The target is a DUF4254 domain-containing protein from Nocardia.

Target sequence: MDWRRAQLVHEIDRFVVLAVPVPFPGARIHTETIGRVIDRIAELTAMTYVALTAPSDTAYVDACAQLDELASAYQDLVDDLAAGTRRLPDHGL

Starting nanobody, numbered sequentially along the chain: QVQLQESGGGLVQAGGSLRLSCAASGNISRILRMGWYRQAPGKERELVASITRTGLAIYADSVKGRFTISRDNAKNTVYLQMNSLKPEDTAVYYCAAAERRSGSSLYRGASSYDYWGQGTQVTVSS

Computed backbone of the complex, before any changes:
């Protein structure tokens, strides 16, 4: 990961610490920070644009499916954080 | 715990059609994708089709244009419409569901599925 991406991930995680509600006792710990998940979404999005230049749509359809799964998992994480049933690493211990 | 209940298998003449259904129940809110796999005697289980939570579908090359996967989110049910059936389509068809993200390839990811149905036999006679 280049230095600029690492800096953006860090800045996102600082904002998230301030925004996430206090979790309930027993909330499950997520294995990645929000900034890391957002970086992966951006990376897969870029991959879908690259795949559009391919002569067939197989790579594009595969990339779109992977992105769709990650976006769904991200929404589940956000919903759980808002409900207090999940916590993030480093600051939710 | 997720339970998968398949239905719709049977005997059909070549060129005919069948529609398989897979109803999901239990703790289903975190399922990211569902799919259909098939296994003929002496062969490995192979992907037929998969569908993401939002309805994006992927198909094995051998069934493209003949089979259609779809989902009804209100019923938590996934369907496989199988048209222009061939004797080569004869197999046990399994419904599968995953809570884990697929790796680098949705086509090779049978081990990435967490839950499996009991299977339903499809037999296509010539």

All structures and outcomes here are computer predictions, and none has been checked by experiment.

## S105P

Q: The binder's S105, in CDR3, only grazes the target's D62. What would you expect from S105P?

A: Expect roughly unchanged binding. Proline brushes the target's D62, A65, Q66 and E69, probably too lightly to matter. The starting design remains the baseline.

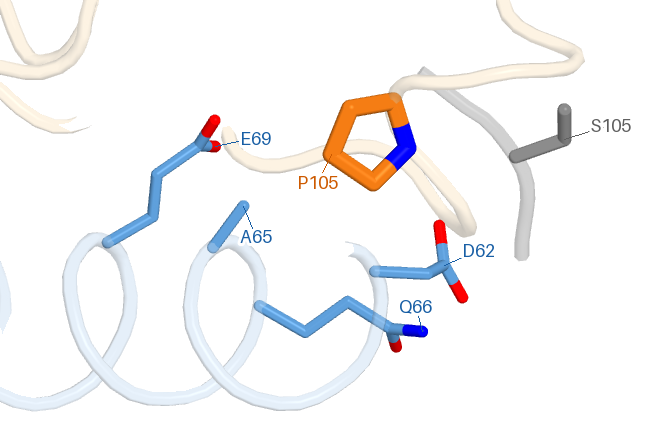
S105P near the target's D62, A65, Q66 and E69, with the old side chain gray, the new one orange and target residues blue. Each close-up shows one of several predicted models, with close polar atoms joined by dashes; the discussion ignores those that don't recur across predictions.

## L106E

Q: The binder's L106, in CDR3, lightly touches the target's A65 and E69. True or false: L106E binds less well than the baseline.

A: True, predicted binding is far weaker, and no reliable pose emerges. A negative charge beside the target's acidic E69 may be repelled. The leucine stays.

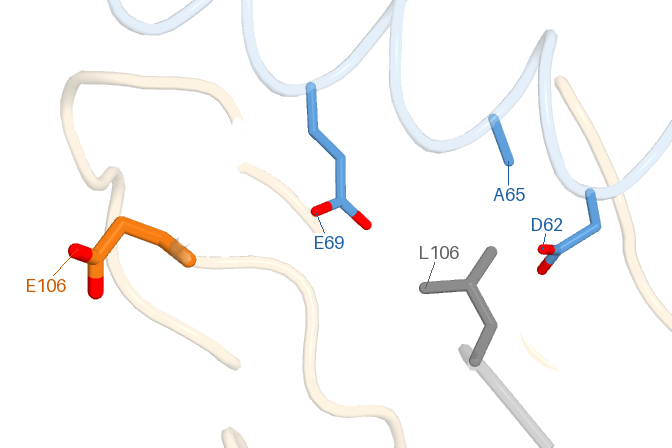
L106E overlaid on the baseline pose, with the target's D62, A65 and E69.

## L56R/S104G

Q: The binder's L56, in CDR2, rests against the target's C64 and A65, while its S104, in CDR3, grazes the target's Q66. Should L56R/S104G improve binding?

A: No, expect a steep decline, with no dependable pose. Arginine may suit that small nonpolar patch poorly, but this mutant cannot separate the swaps. Neither is kept.

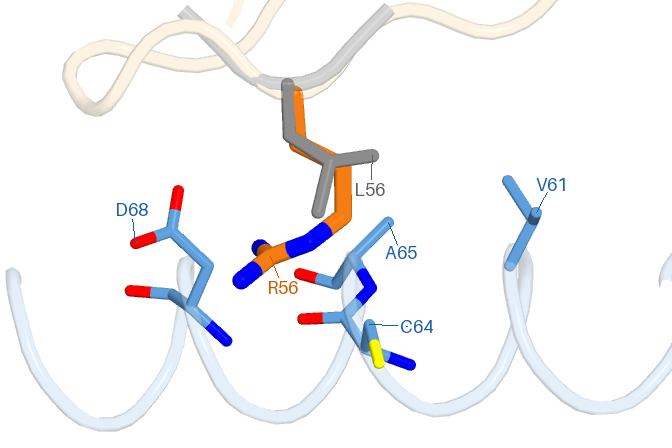
L56R overlaid on the baseline pose, with the target's V61, C64, A65 and D68.

## L56M/R101F

Q: The binder's R101, in CDR3, lies against the target's L70 and A73, near its positive R40. Does changing it along with the binder's L56, as L56M/R101F, loosen the hold?

A: No, the predicted hold is firmer, and this becomes the baseline. Methionine keeps leucine's contacts and reaches the target's D68. Phenylalanine packs against the target's R40, L44, Q66, E69 and L70. The binder's R108 gains a salt bridge to the target's D62, though its S102 loses hydrogen bonds to the target's E69. Relief of charge repulsion plausibly helps, but either swap could contribute.

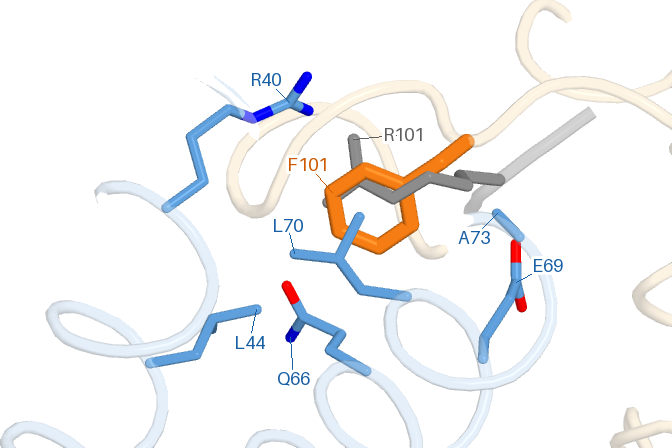
R101F with the target's R40, L44, Q66, E69, L70 and A73.

## L32A

Q: The binder's L32, in CDR1, covers the target's E69, S72 and A73. Up, down or flat after L32A?

A: Flat, by prediction, so the baseline stands. Of those three, alanine reaches only E69. The binder's R30 loses its salt bridges to the target's D76 and D80, but its R100 picks up D76 and A73, which may compensate.

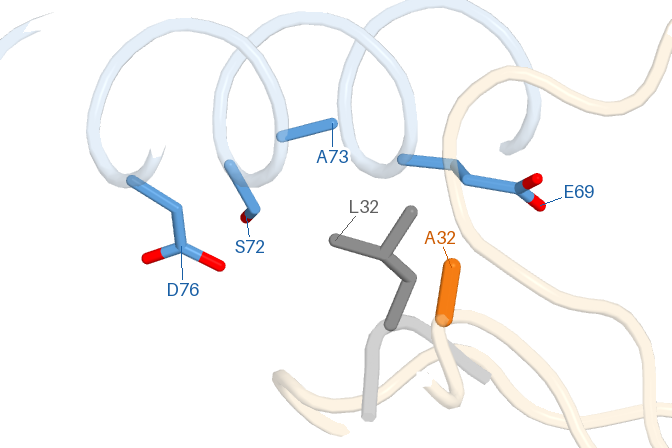
L32A with the target's E69, S72, A73 and D76.

## T52K

Q: The binder's T52, in CDR2, sits against the target's A65 and hydrogen-bonds to its D68. Is binding preserved with T52K?

A: No, predicted binding falls sharply and no convincing pose remains. Although lysine complements aspartate in charge, it is probably too long for this spot. Threonine stays.

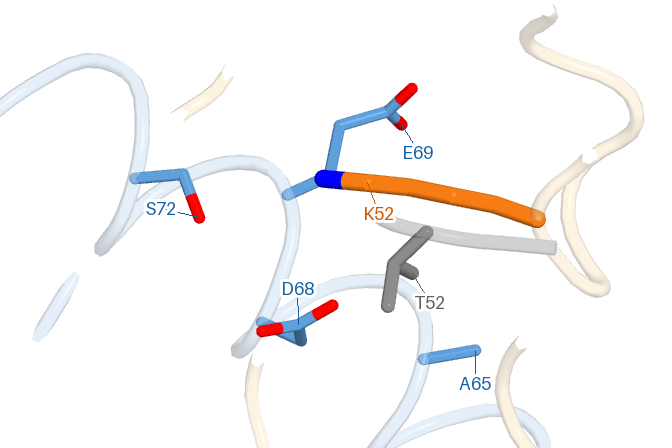
T52K with the target's A65, D68, E69 and S72.

## T54N

Q: The binder's T54, in CDR2, touches and hydrogen-bonds to the target's D68. What would you expect from T54N?

A: Expect about the same binding. Asparagine keeps both contacts and adds a hydrogen bond to the target's S72. Either small polar residue seems to serve, and the baseline is unchanged.

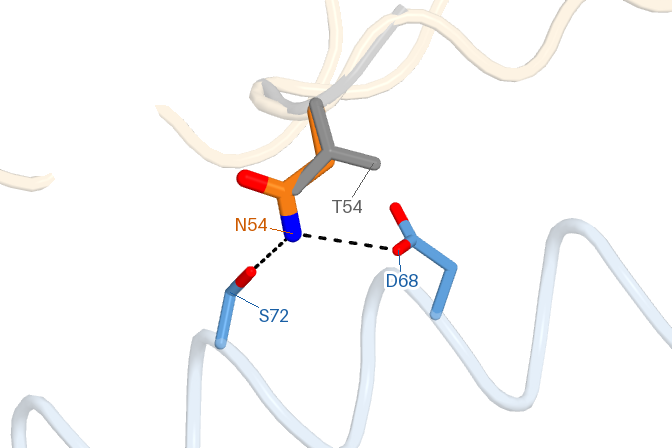
T54N with the target's D68 and S72.

## G103H

Q: The binder's G103, in CDR3, skims the target's R40 and Q66. True or false: G103H weakens binding.

A: False, it is predicted to bind about as well. Histidine also just skims those residues, so its ring apparently adds little. Glycine is retained.

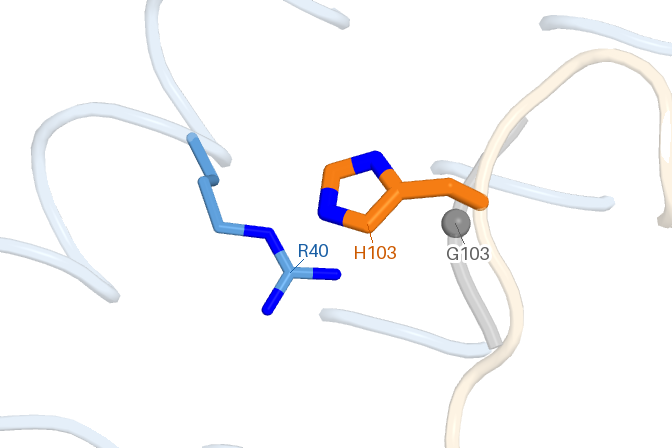
G103H with the target's R40.

## T52R/F101L

Q: The binder's T52 bonds to the target's D68, and its F101 lies among the target's R40, L44 and L70. Should we expect T52R/F101L to improve things?

A: No, expect a large decline, without a credible pose. Given the T52K result, another long positive residue at 52 is the likelier cause, though leucine's effect is not isolated. Both swaps are dropped.

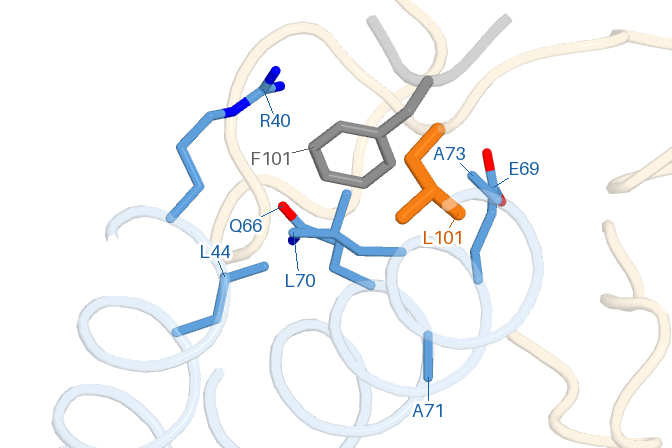
F101L overlaid on the baseline pose, with target residues including R40, L44, E69 and L70.

## T52K/G103Y

Q: The binder's T52 contacts the target's A65 and D68, while its G103 hardly meets the target. Does T52K/G103Y reduce the hold?

A: Yes, the predicted hold is greatly reduced, with no trustworthy pose. T52K does this alone, so all we learn about tyrosine is that it offers no rescue. The baseline stands.

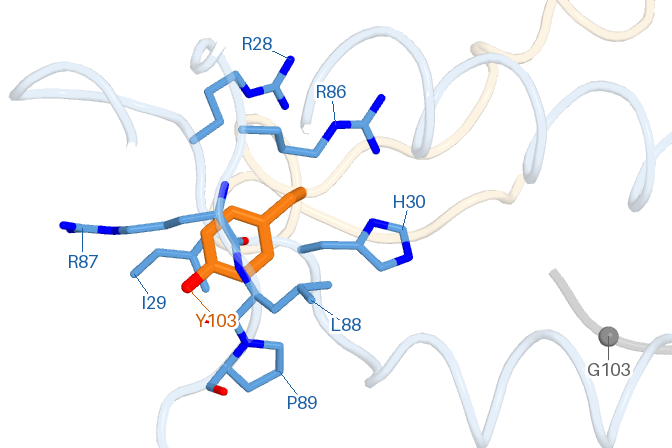
G103Y overlaid on the baseline pose, with target residues including R28, H30, R86 and L88.

## S104G

Q: The binder's S104 makes only glancing contact with the target's Q66. Up, down or flat after S104G alone?

A: Flat, in the prediction, and the swap is not kept. Glycine makes a backbone hydrogen bond to the target's Q66, and the binder's framework K64 makes one to the target's T58, without evident benefit. This points to L56R as the trouble in L56R/S104G, although the baseline has since changed.

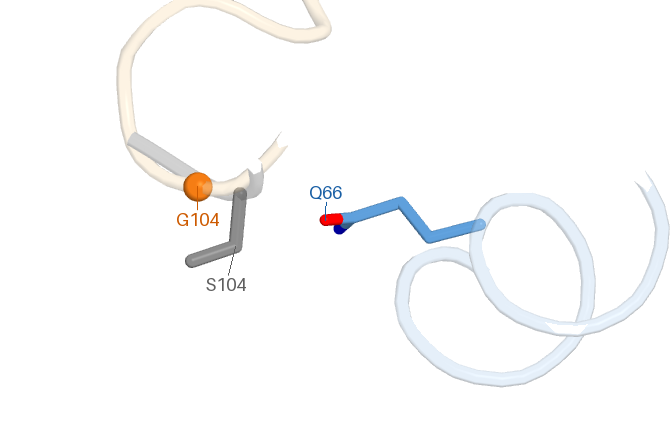
S104G with the target's Q66.

## F101D

Q: The binder's F101 packs against the target's R40, L44, Q66, E69 and L70. Is binding preserved with F101D?

A: Preserved and improved, as modelled, making this the new baseline. Aspartate gives up most of that packing but forms a salt bridge with the target's R40 and still touches its E69. The binder's S102 regains its hydrogen bonds to the target's E69, while its Y107 loses contact there. Charge pairing seems worth more here than a large nonpolar surface.

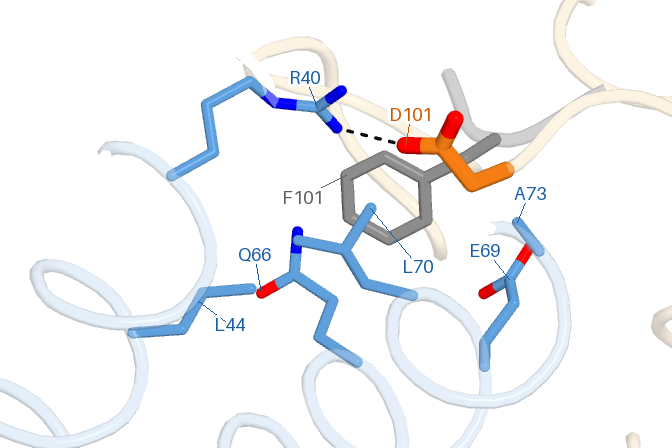
F101D with the target's R40, L44, Q66, E69, L70 and A73.

## D101A

Q: The binder's D101 pairs with the target's R40 and touches its E69. What would you expect from D101A?

A: Expect weaker binding. Alanine touches the target's E69 and L70 but cannot form the salt bridge, which supports a real role for the charge. Aspartate stays.

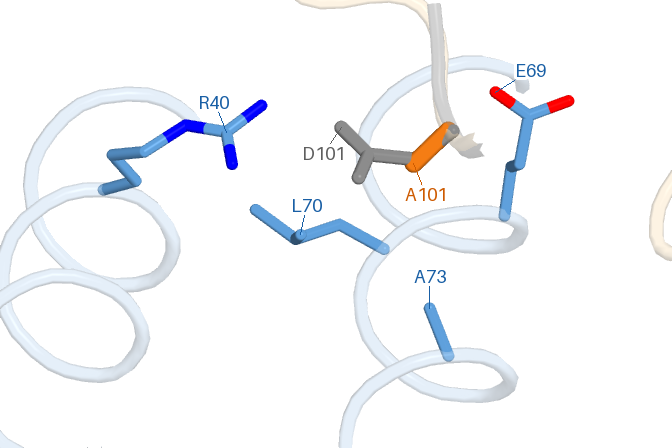
D101A with the target's R40, E69, L70 and A73.

## R30Y/D101E

Q: The binder's R30, in CDR1, forms salt bridges with the target's D76 and D80 near its positive R86, and the binder's D101 pairs with the target's R40. True or false: R30Y/D101E binds less well.

A: False, predicted binding is about equal, and the baseline holds. Glutamate keeps the bridge to the target's R40. Tyrosine packs against the target's R28, D76 and D80, hydrogen-bonding to R28 and D80. Both may be fair substitutes, though opposing effects could cancel.

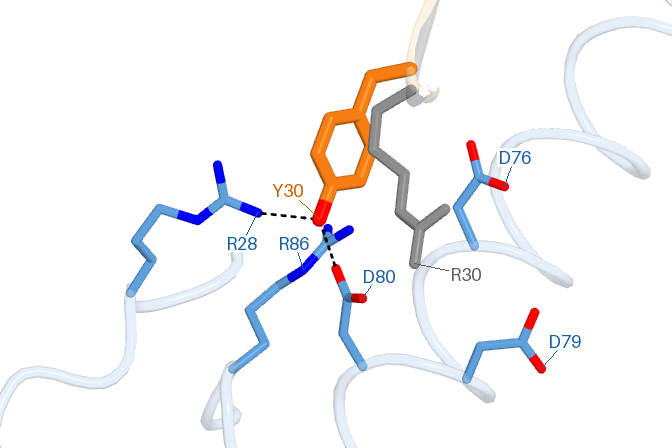
R30Y with the target's R28, D76, D79, D80 and R86.

## I58R

Q: The binder's I58, in CDR2, lightly touches the target's V61, D62 and A65. If we introduce I58R, should binding improve?

A: No, expect a large decline. Arginine forms a salt bridge with the target's D62, but the pose shifts. The binder's D101 loses its bridge to the target's R40, and the binder's R100 replaces its R30 at the target's D76. The new pairing probably costs more than it brings, so isoleucine stays.

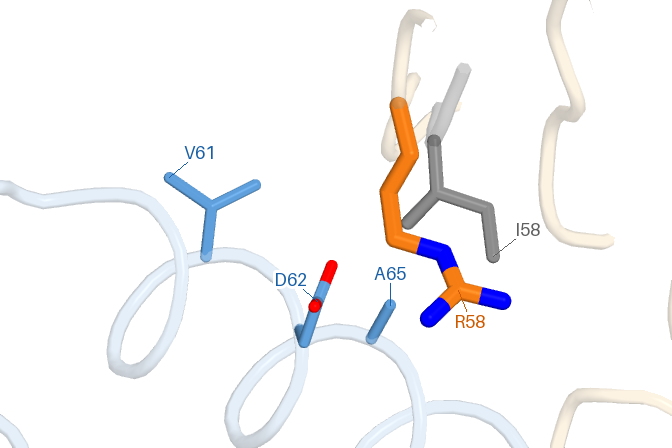
I58R with the target's V61, D62 and A65.

## D101Y/S102T

Q: In CDR3, the binder's D101 pairs with the target's R40, and its S102 hydrogen-bonds to the target's E69. Does D101Y/S102T reduce the hold?

A: Yes, the predicted hold is reduced, and neither swap is kept. Tyrosine lies against the target's R40, E69 and L70 without a salt bridge, and threonine makes no stable contact. Either loss could explain the decline.

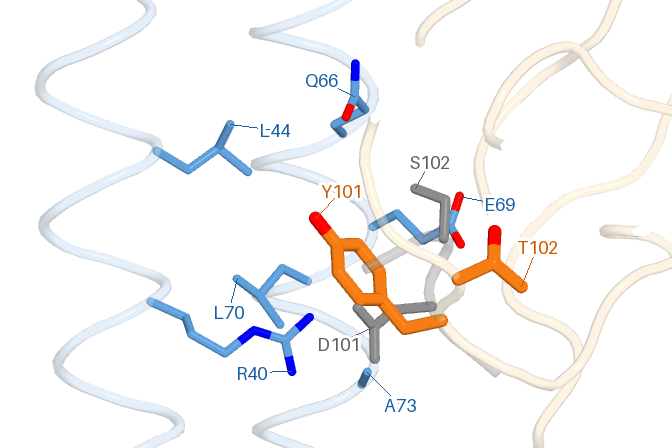
D101Y/S102T with the target's R40, L44, Q66, E69, L70 and A73.

## M56L

Q: The binder's M56 rests on the target's C64 and D68. Up, down or flat after M56L?

A: Flat, as computed, so methionine remains. Leucine packs against the target's C64 and A65 and seems to serve equally well. This suggests that the earlier gain from L56M/R101F came mainly from position 101.

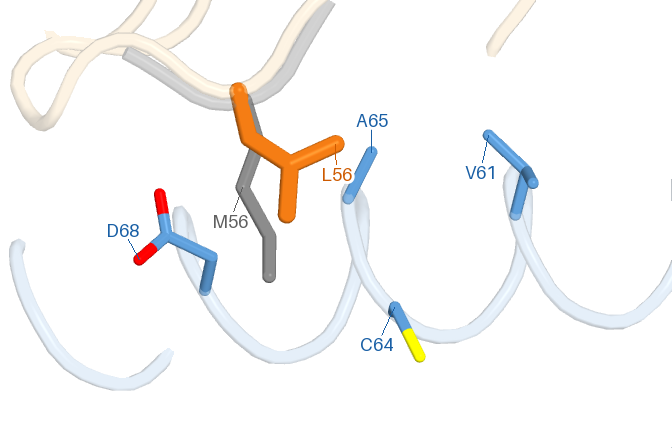
M56L with the target's V61, C64, A65 and D68.

## What this target wants

The best design carries L56M/R101D relative to the start. It is predicted to bind better than the starting design, with moderate confidence in the modelled interface.

Final sequence: QVQLQESGGGLVQAGGSLRLSCAASGNISRILRMGWYRQAPGKERELVASITRTGMAIYADSVKGRFTISRDNAKNTVYLQMNSLKPEDTAVYYCAAAERDSGSSLYRGASSYDYWGQGTQVTVSS

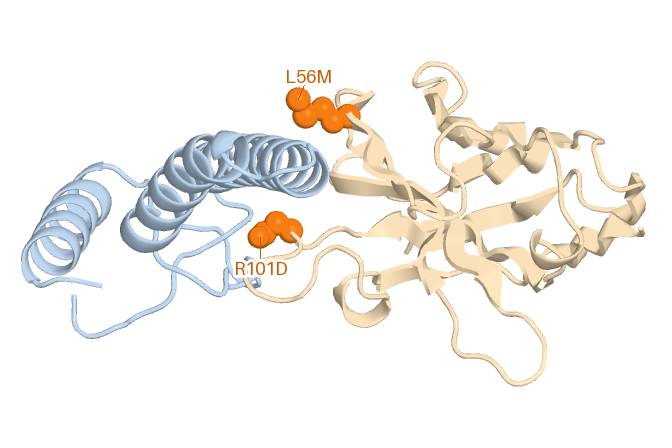
The final complex, with the target pale blue, the binder pale orange and side chains that differ from the start as orange spheres.

The target offers a largely acidic helical surface, yet the predictions favor a negative residue at binder position 101, facing the target's R40. Aspartate works best among the single swaps there, and glutamate keeps the same bridge. They also favor a short hydrogen-bonding residue at binder positions 52 and 54, facing the target's D68, and a nonpolar one such as methionine or leucine at 56, over the target's C64.

In the final model, the binder's R33 and S102 engage the target's E69, its R30 and R53 pair with the target's D76, and its R108 pairs with the target's D62. Binder positions 32 and 103 to 105 tolerate the single swaps tried.

The predictions disfavor long positive side chains at binder positions 52 and 58, and probably 56, despite the acids nearby. They also disfavor glutamate at 106 and giving up the acid at 101. An added contact appears to help only when the rest of the interface can accommodate it.